Mutations in a minibinder against a B12-binding domain-containing protein

Target, a B12-binding domain-containing protein from the Terrabacteria group: MNHENIYDHFLTYLKKEDKKQSVLFALSLLEEEKLSIEDLYKHILAPSLIFFECDVNDEDICIWKEHTRTSIIRTIIEAVYPYIVKRLEKIKPIGKKVVVLTPAFEYHEIGAIMVSHLMVLQGFDATYIGANTPKQDIISALRAYHPDYIALSVTNPYNIVVTQQICDEIKKFFPEIKIILGGQAFNDQAALSSVKYDYLLSDFDAIKQFADEVSV

Starting binder, 68 residues: MTFEEALEEFKEKFREYLKKKGLASERVLEDWYNRGLYHLFENGFDLTEDDMEYVWEEIEEIWEDNNQ

The predicted pose of the binder on its target:
């Protein structure tokens, strides 16, 4: 399987902001069994977001193009849901509940959505809650819902202080709930060291390793 | 450097930004609030919840004055 050739082909549609062809091509990869859902996310969709490039002739509309491509990728991820449901019939439940969200002021949600899907495929009872979730709403929900894990996705490094506050409060009031961290803000070791957590998911491959660890 | 000195240094940066920017959305307020928290964190301050509320109020005041 040559993921680089498939990725380049996908980019020929995505870089033109061609929603129809981008969606049809991505879904065809699943329908024709050329890629797994995991490989589609890891090798096609995530790189398209992370390595966004703007043509020098388009610099004045670069933000517009980035938003459009992100919207197309969101559409693809939502259209993948029926394929996830089909896989659930064959997946053995782990018996662990995970809530996945981004903290207040963190609007980058696509990675968190993909993580929730990949956790479901590993057998977790995982739910994507939403983006930009204030601390008080998180604490109230944990008191009522009481999951086994809470996964916080933080992309913007400036959101580390807010994240510290959330994690400190979770550890104080819900020490039995395990904190999972993910997102590009934690590529900075100083930022990572400043936040209380139990697990770090540094990439999508780490999700399978995490599932193997906790399912023993 | 004291907490107030570090915060005032940051507030001046925000004022200079707004002078060039003009009218600024609530997203700008939120972004600069978090930048302010990070500035204080980098300067070695351990921020309490009260500190964070205080920083929000200080940054919001500048933002509101700019948008009048």
């Amino acid at each position: 399987m040559n993921h680089e050739n498939i990725y380049d082909h996908f980019l020929t549609y995505l870089k033109k902001e061609d929603k129809k062809q981008s969606v049809l091509f991505a879904l065809s990869l699943l329908e024709e069994e050329k890629l797994s859902i995991e490989d589609l996310y890891k090798h096609i969709l995530a790189p398209s977001l992370i390595f966004f490039e703007c043509d020098v002739n388009d610099e004045d509309i670069c933000i517009w193009k980035e938003h459009t491509r992100t919207s197309i990728i969101r559409t693809i991820i939502e259209a993948v849901y029926p394929y996830i449901v089909k896989r659930l019939e064959k997946i053995k439940p782990i018996g662990k509940k995970v809530v996945v969200l981004t903290p207040a002021f963190e609007y980058h949600e696509i990675g968190a959505i993909m993580v929730s899907h990949l956790m479901v495929l590993q057998g977790f009872d995982a739910t994507y809650i939403g983006a930009n979730t204030p601390k008080q709403d998180i604490i109230s929900a944990l008191r009522a819902y009481h999951p086994d894990y809470i996964a916080l996705s933080v992309t913007n490094p400036y959101n580390i202080v807010v994240t510290q506050q959330i994690c400190d409060e979770i550890k104080k009031f819900f020490p039995e709930i395990k904190i999972i961290l993910g997102g590009q803000a934690f590529n900075d070791q100083a930022a990572l060291s400043s936040v209380k957590y139990d697990y770090l998911l540094s990439d999508f491959d780490a999700i399978k390793q995490f599932a193997d660890e906790v399912s023993v | 450097m004291t907490f107030e000195e570090a915060l005032e240094e940051f507030k001046e940066k925000f004022r200079e930004y707004l002078k060039k920017k003009g009218l600024a959305s609530e997203r700008v307020l939120e972004d600069w609030y978090n930048r302010g928290l990070y500035h204080l964190f980098e300067n070695g301050f351990d921020l309490t919840e009260d500190d964070m509320e205080y920083v929000w109020e200080e940054i919001e005041e500048i933002w509101e004055d700019n948008n009048q």

Nothing was measured in the lab, so every structure and effect described here was a computed prediction.

1. Variant p.Asn34Gln lengthened an amide side chain in the binder's second helix, where Asn34 lay against target Phe105 and Tyr158. Following this mutation, the complex showed essentially unchanged predicted binding, and the starting design remained the reference. Gln34 kept both aromatic contacts and hydrogen-bonded to target Asn159, while binder Trp56 came to touch Phe105. The added contacts brought no clear benefit, perhaps because a longer side chain gives up more freedom when held in place.

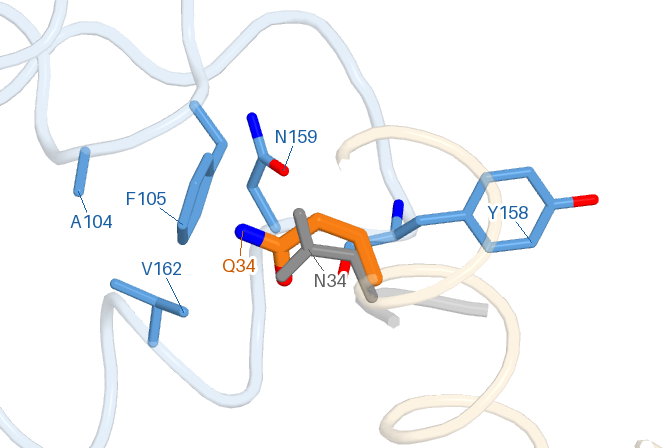
Close-up of p.Asn34Gln with target Phe105, Tyr158 and Asn159, showing the old side chain in gray, the new one in orange and target residues in blue. The close-ups each come from a single predicted structure, whose polar contacts are dashed; the text goes by what most predictions agree on, which may be fewer bonds.

2. Variant p.Phe41Trp enlarged an aromatic residue in the second helix that rested on target Val161 and Ser194. Its modelled bond with the target was stronger than that of the reference, and it became the new reference. Trp41 touched the same two residues, and its broader ring probably covered them more fully. Elsewhere, binder Asp31 gained a hydrogen bond to target Asn156, Trp56 met Phe105 and Asn34 lost contact with Phe105, so small shifts across the interface may also have contributed.

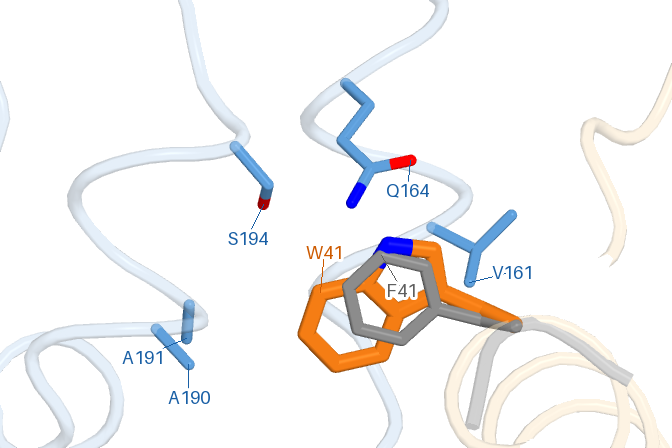
Close-up of p.Phe41Trp with target Val161, Ala190, Ala191 and Ser194.

3. Variant p.Arg27Ser shortened a second-helix residue that leaned against target Tyr107. Its predicted binding was on par with that of the reference, and the mutation was not kept. Ser27 made no consistent target contact. Binder Asn34 regained Phe105 but lost a hydrogen bond to Asn159, and the Asp31 hydrogen bond and Trp56 contact also disappeared. The arginine's contact with Tyr107 therefore seemed dispensable.

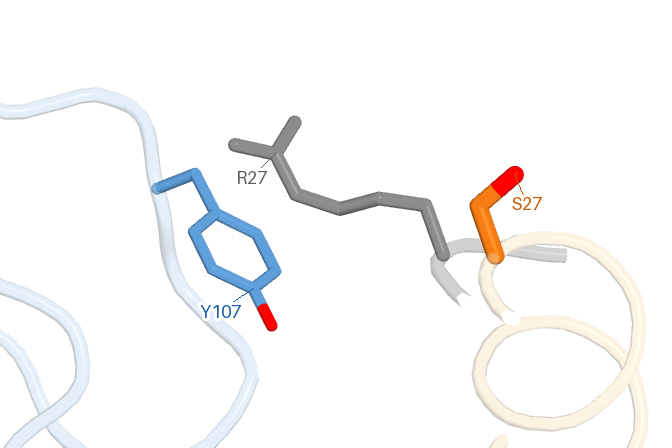
Close-up of p.Arg27Ser with target Tyr107.

4. Variant p.Leu29Phe changed a second-helix residue that had no persistent contact with the target. Predicted recognition of the target improved over the reference, and p.Leu29Phe + p.Phe41Trp became the new reference. Phe29 did not engage the target either. Binder Asn34 returned to Phe105, while the hydrogen bonds from Asp31 to Asn156 and from Asn34 to Asn159 were lost. These contacts did not explain the gain, although better packing within the binder was one possibility.

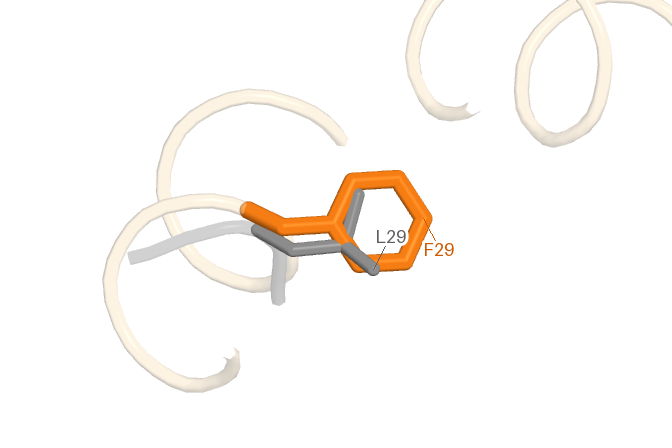
Close-up of p.Leu29Phe, with no target residue near enough to be drawn.

5. Variant p.Leu37Ile swapped one isomer for another where the second helix met target Val161. Following the swap, the complex showed severely impaired predicted binding, and the reference stood. Ile37 still touched Val161, and binder Asn34 recovered its hydrogen bond to Asn159, so no lost contact accounted for the drop. Isoleucine branches closer to the backbone than leucine does, and that shape may have fitted poorly despite similar size and hydrophobicity.

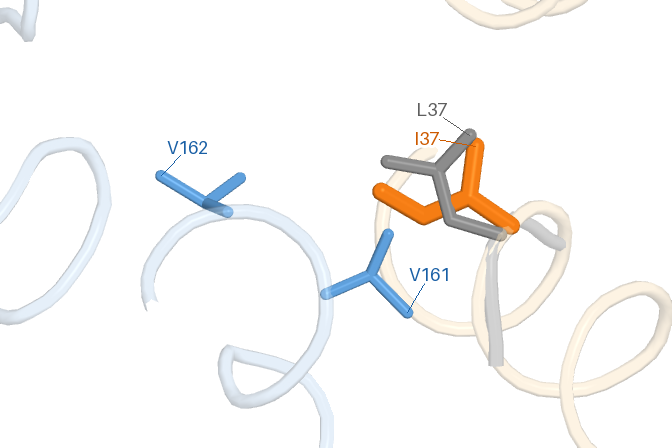
Close-up of p.Leu37Ile with target Val161 and Val162.

6. Variant p.Arg35Glu reversed the charge of a second-helix residue that both lay along target Tyr158 and hydrogen-bonded to it. The computed bond with the target was far weaker than in the reference, and the mutation was dropped. Glu35 still touched Tyr158 but made no hydrogen bond to it, and the return of the Asn34 bond to target Asn159 did not compensate. Arginine's reach and positively charged, hydrogen-donating tip probably suited this tyrosine better than a shorter carboxylate.

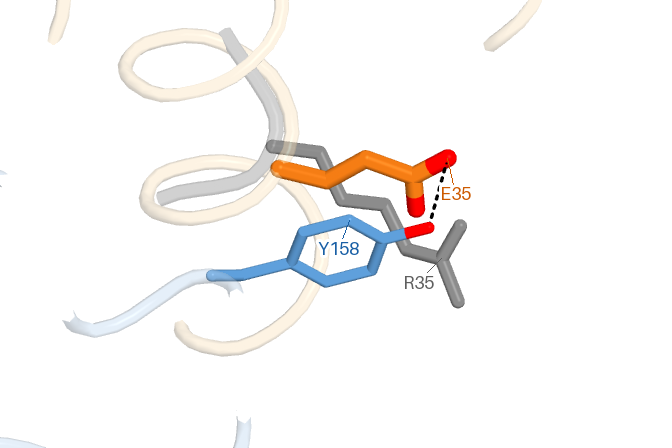
Close-up of p.Arg35Glu with target Tyr158.

7. Variant p.Asn34Phe placed an aromatic ring where the binder's asparagine sat against target Phe105 and Tyr158. Its binding was predicted to be much weaker than that of the reference, which was retained. Phe34 touched Phe105 and Val162 but not Tyr158. Three other binder interactions vanished: the Glu30 hydrogen bond to Tyr107, the Tyr33 contact with Phe105 and the Met52 contact with Val162. The ring appeared too bulky for the site, displacing its neighbours from the target.

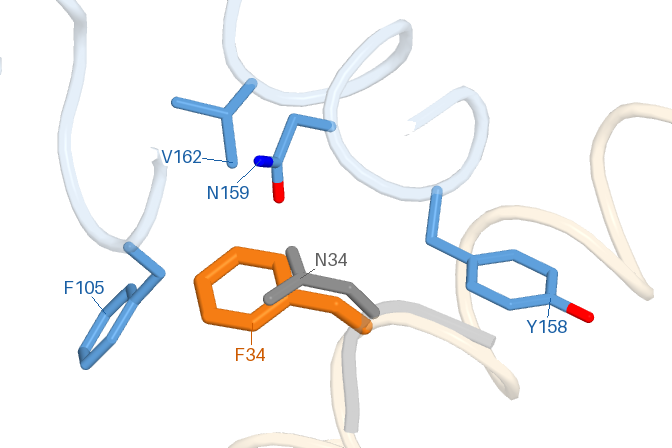
Close-up of p.Asn34Phe with target Phe105, Tyr158 and Val162.

8. Variant p.Glu30Arg reversed the charge of a second-helix residue that touched target Phe105 and hydrogen-bonded to Tyr107 in the same loop. Modelled recognition of the target was far poorer than in the reference, so Glu30 stayed. Arg30 kept the Phe105 contact without the hydrogen bond. Binder Met52 also lost Val162, although Asn34 bonded to Asn159. The carboxylate had probably anchored this loop by accepting a hydrogen bond, a role that arginine could not fill.

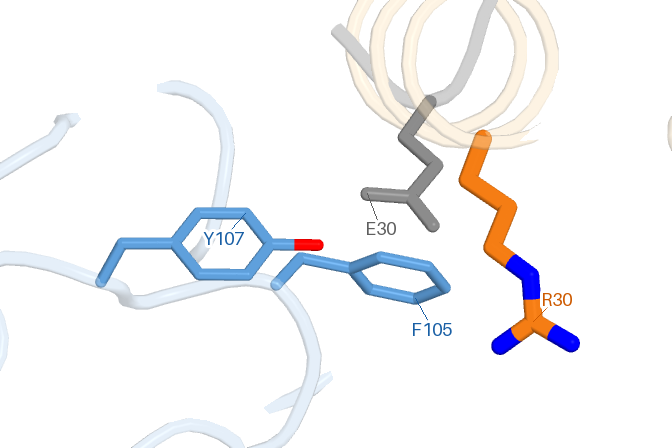
Close-up of p.Glu30Arg with target Phe105 and Tyr107.

9. Variant p.Tyr33Leu replaced a second-helix ring that rested against target Phe105 with a smaller aliphatic group. After this mutation, the complex showed greatly impaired predicted binding, and the reference was unchanged. Leu33 still reached Phe105, and binder Asn34 gained the hydrogen bond to Asn159. The contacts alone did not explain the loss, but leucine may have been a poor substitute for a broad aromatic surface next to the target's ring.

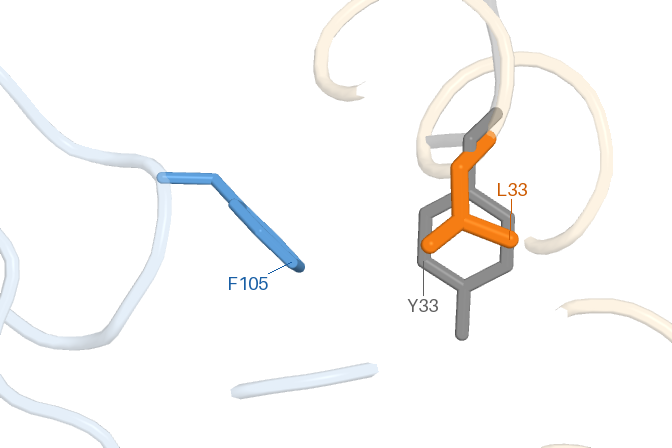
Close-up of p.Tyr33Leu with target Phe105.

10. Variant p.Asn34Arg introduced a long, charged side chain at the binder position touching target Phe105 and Tyr158. The predicted bond with the target was weaker than in the reference, and the mutation was set aside. Arg34 retained both contacts and added hydrogen bonds to the Phe105 backbone and to Asn159. As with glutamine, extra hydrogen bonding brought no advantage. Confining a large, charged group between aromatic residues may have cost more than those bonds returned.

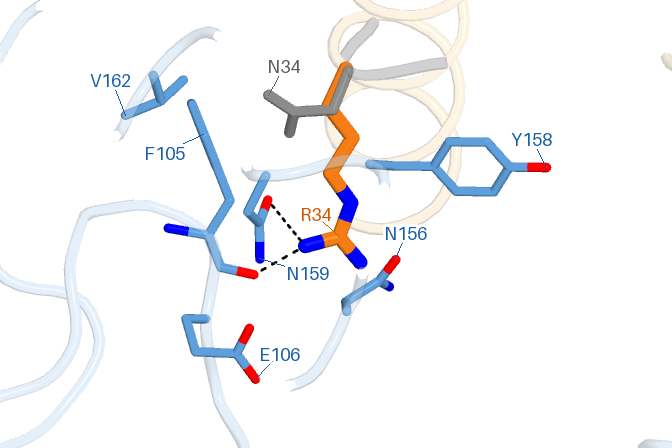
Close-up of p.Asn34Arg with target Phe105, Tyr158 and Asn159.

11. Variant p.Glu49Lys reversed a charge in the binder's third helix, where Glu49 formed a salt bridge with target Lys135 but also lay near the like-charged Glu169. Its computed binding was weaker than that of the reference, so Glu49 was retained. Lys49 only grazed Lys135 and Gln165. Losing the salt bridge and putting a positive charge near Lys135 apparently outweighed any relief of repulsion from Glu169.

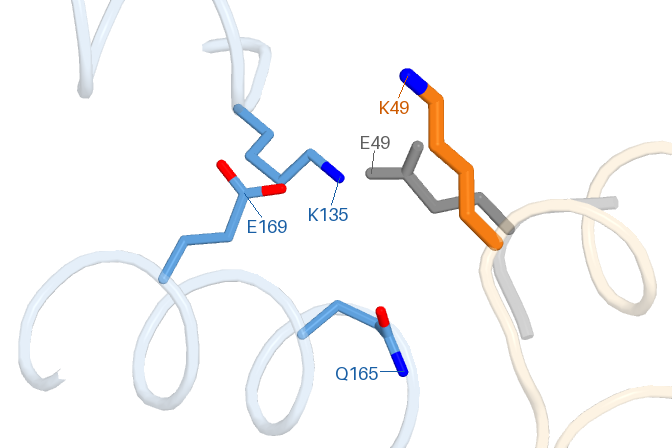
Close-up of p.Glu49Lys with target Lys135, Gln165 and Glu169.

12. Variant p.Tyr38Val shrank a second-helix residue that covered target Pro157 and Tyr158. Predicted recognition of the target was much poorer than in the reference, and the mutation was discarded. The variant could not be placed reliably on the target, so no new contacts could be assigned. Valine probably lacked the reach and flat surface to span the proline and tyrosine, and it also favors helices less.

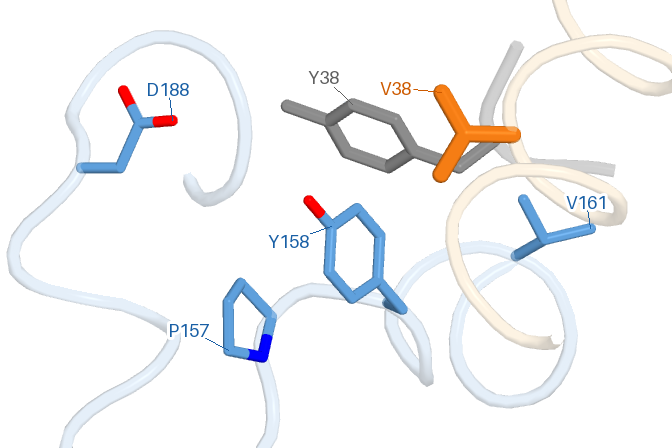
Close-up of p.Tyr38Val with target Pro157 and Tyr158.

13. Variant p.Met52Asn put a short, polar residue in the third helix, where methionine lay across target Val161, Val162 and Gln165. Following this change, the complex showed sharply impaired predicted binding, and the reference held. Its binding position was too uncertain for contacts to be read. The flexible, nonpolar methionine had likely moulded itself to the two valines, which offered no side-chain hydrogen-bond partner to an amide.

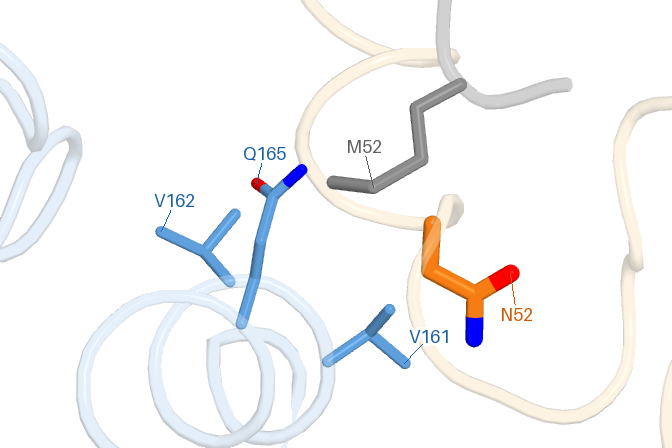
Close-up of p.Met52Asn laid onto the reference's pose, with target Val161, Val162 and Gln165.

14. Variant p.Asn34Tyr put a hydroxyl-bearing ring in place of the binder asparagine that contacted target Phe105 and Tyr158. The modelled bond with the target was far weaker than in the reference, and the mutation was not carried forward. Like phenylalanine, Tyr34 touched Phe105 and Val162 without keeping Tyr158, and binder Tyr33 again lost Phe105. The repeated pattern suggested that the site could not comfortably hold an aromatic ring, with or without a hydroxyl.

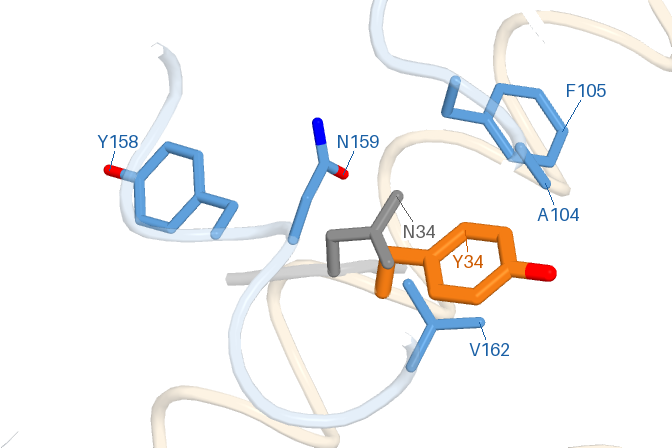
Close-up of p.Asn34Tyr with target Phe105, Tyr158 and Val162.

15. Variant p.Asn34Ile gave the binder a branched, nonpolar side chain where asparagine met target Phe105 and Tyr158. Its predicted binding was stronger than that of the reference, and it became the new reference. Ile34 kept both contacts, with no changes elsewhere. It probably offered the two rings a hydrophobic surface without the crowding of phenylalanine or tyrosine, or the cost of burying the polar groups of asparagine, glutamine or arginine.

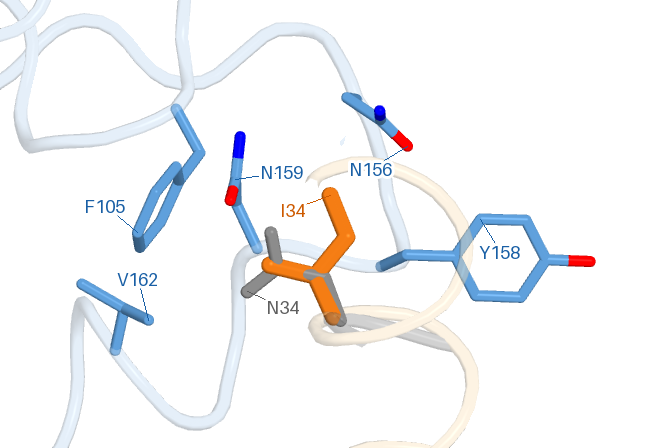
Close-up of p.Asn34Ile with target Phe105, Tyr158 and Val162.

The best design overall was p.Leu29Phe + p.Asn34Ile + p.Phe41Trp. It had a confidently modelled interface and was predicted to bind far better than the starting design.

Final binder: MTFEEALEEFKEKFREYLKKKGLASERVFEDWYIRGLYHLWENGFDLTEDDMEYVWEEIEEIWEDNNQ

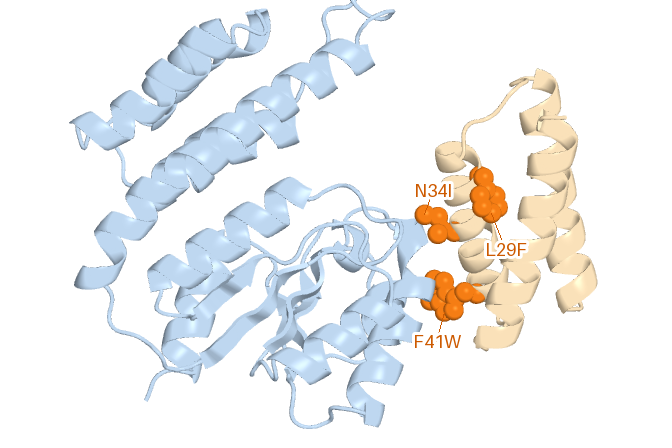
The whole final complex, with the target in pale blue, the binder in pale orange and the side chains changed from the start as orange spheres.

The predictions favored a closely fitted, mostly hydrophobic interface centred on target Phe105, Tyr158 and Val161. Around the target's rings, they favored aromatic residues at binder positions 33 and 38 and a compact, nonpolar isoleucine at 34. Around Val161, they favored leucine at 37, a flexible methionine at 52 and a broad tryptophan at 41, which in the final model also reached target Ala190, Ala191 and Ser194. Phenylalanine was preferred at 29 despite lying away from the target, while Arg27 appeared optional.

Three polar pairings appeared worth preserving: binder Glu30 with target Tyr107, Arg35 with Tyr158, and Glu49 with Lys135. The predictions argued against reversing those charges, placing a ring or arginine at 34, substituting isoleucine at 37, shrinking 33 or 38, or making 52 short and polar. At position 34, they favored shape and nonpolar character over additional hydrogen bonds.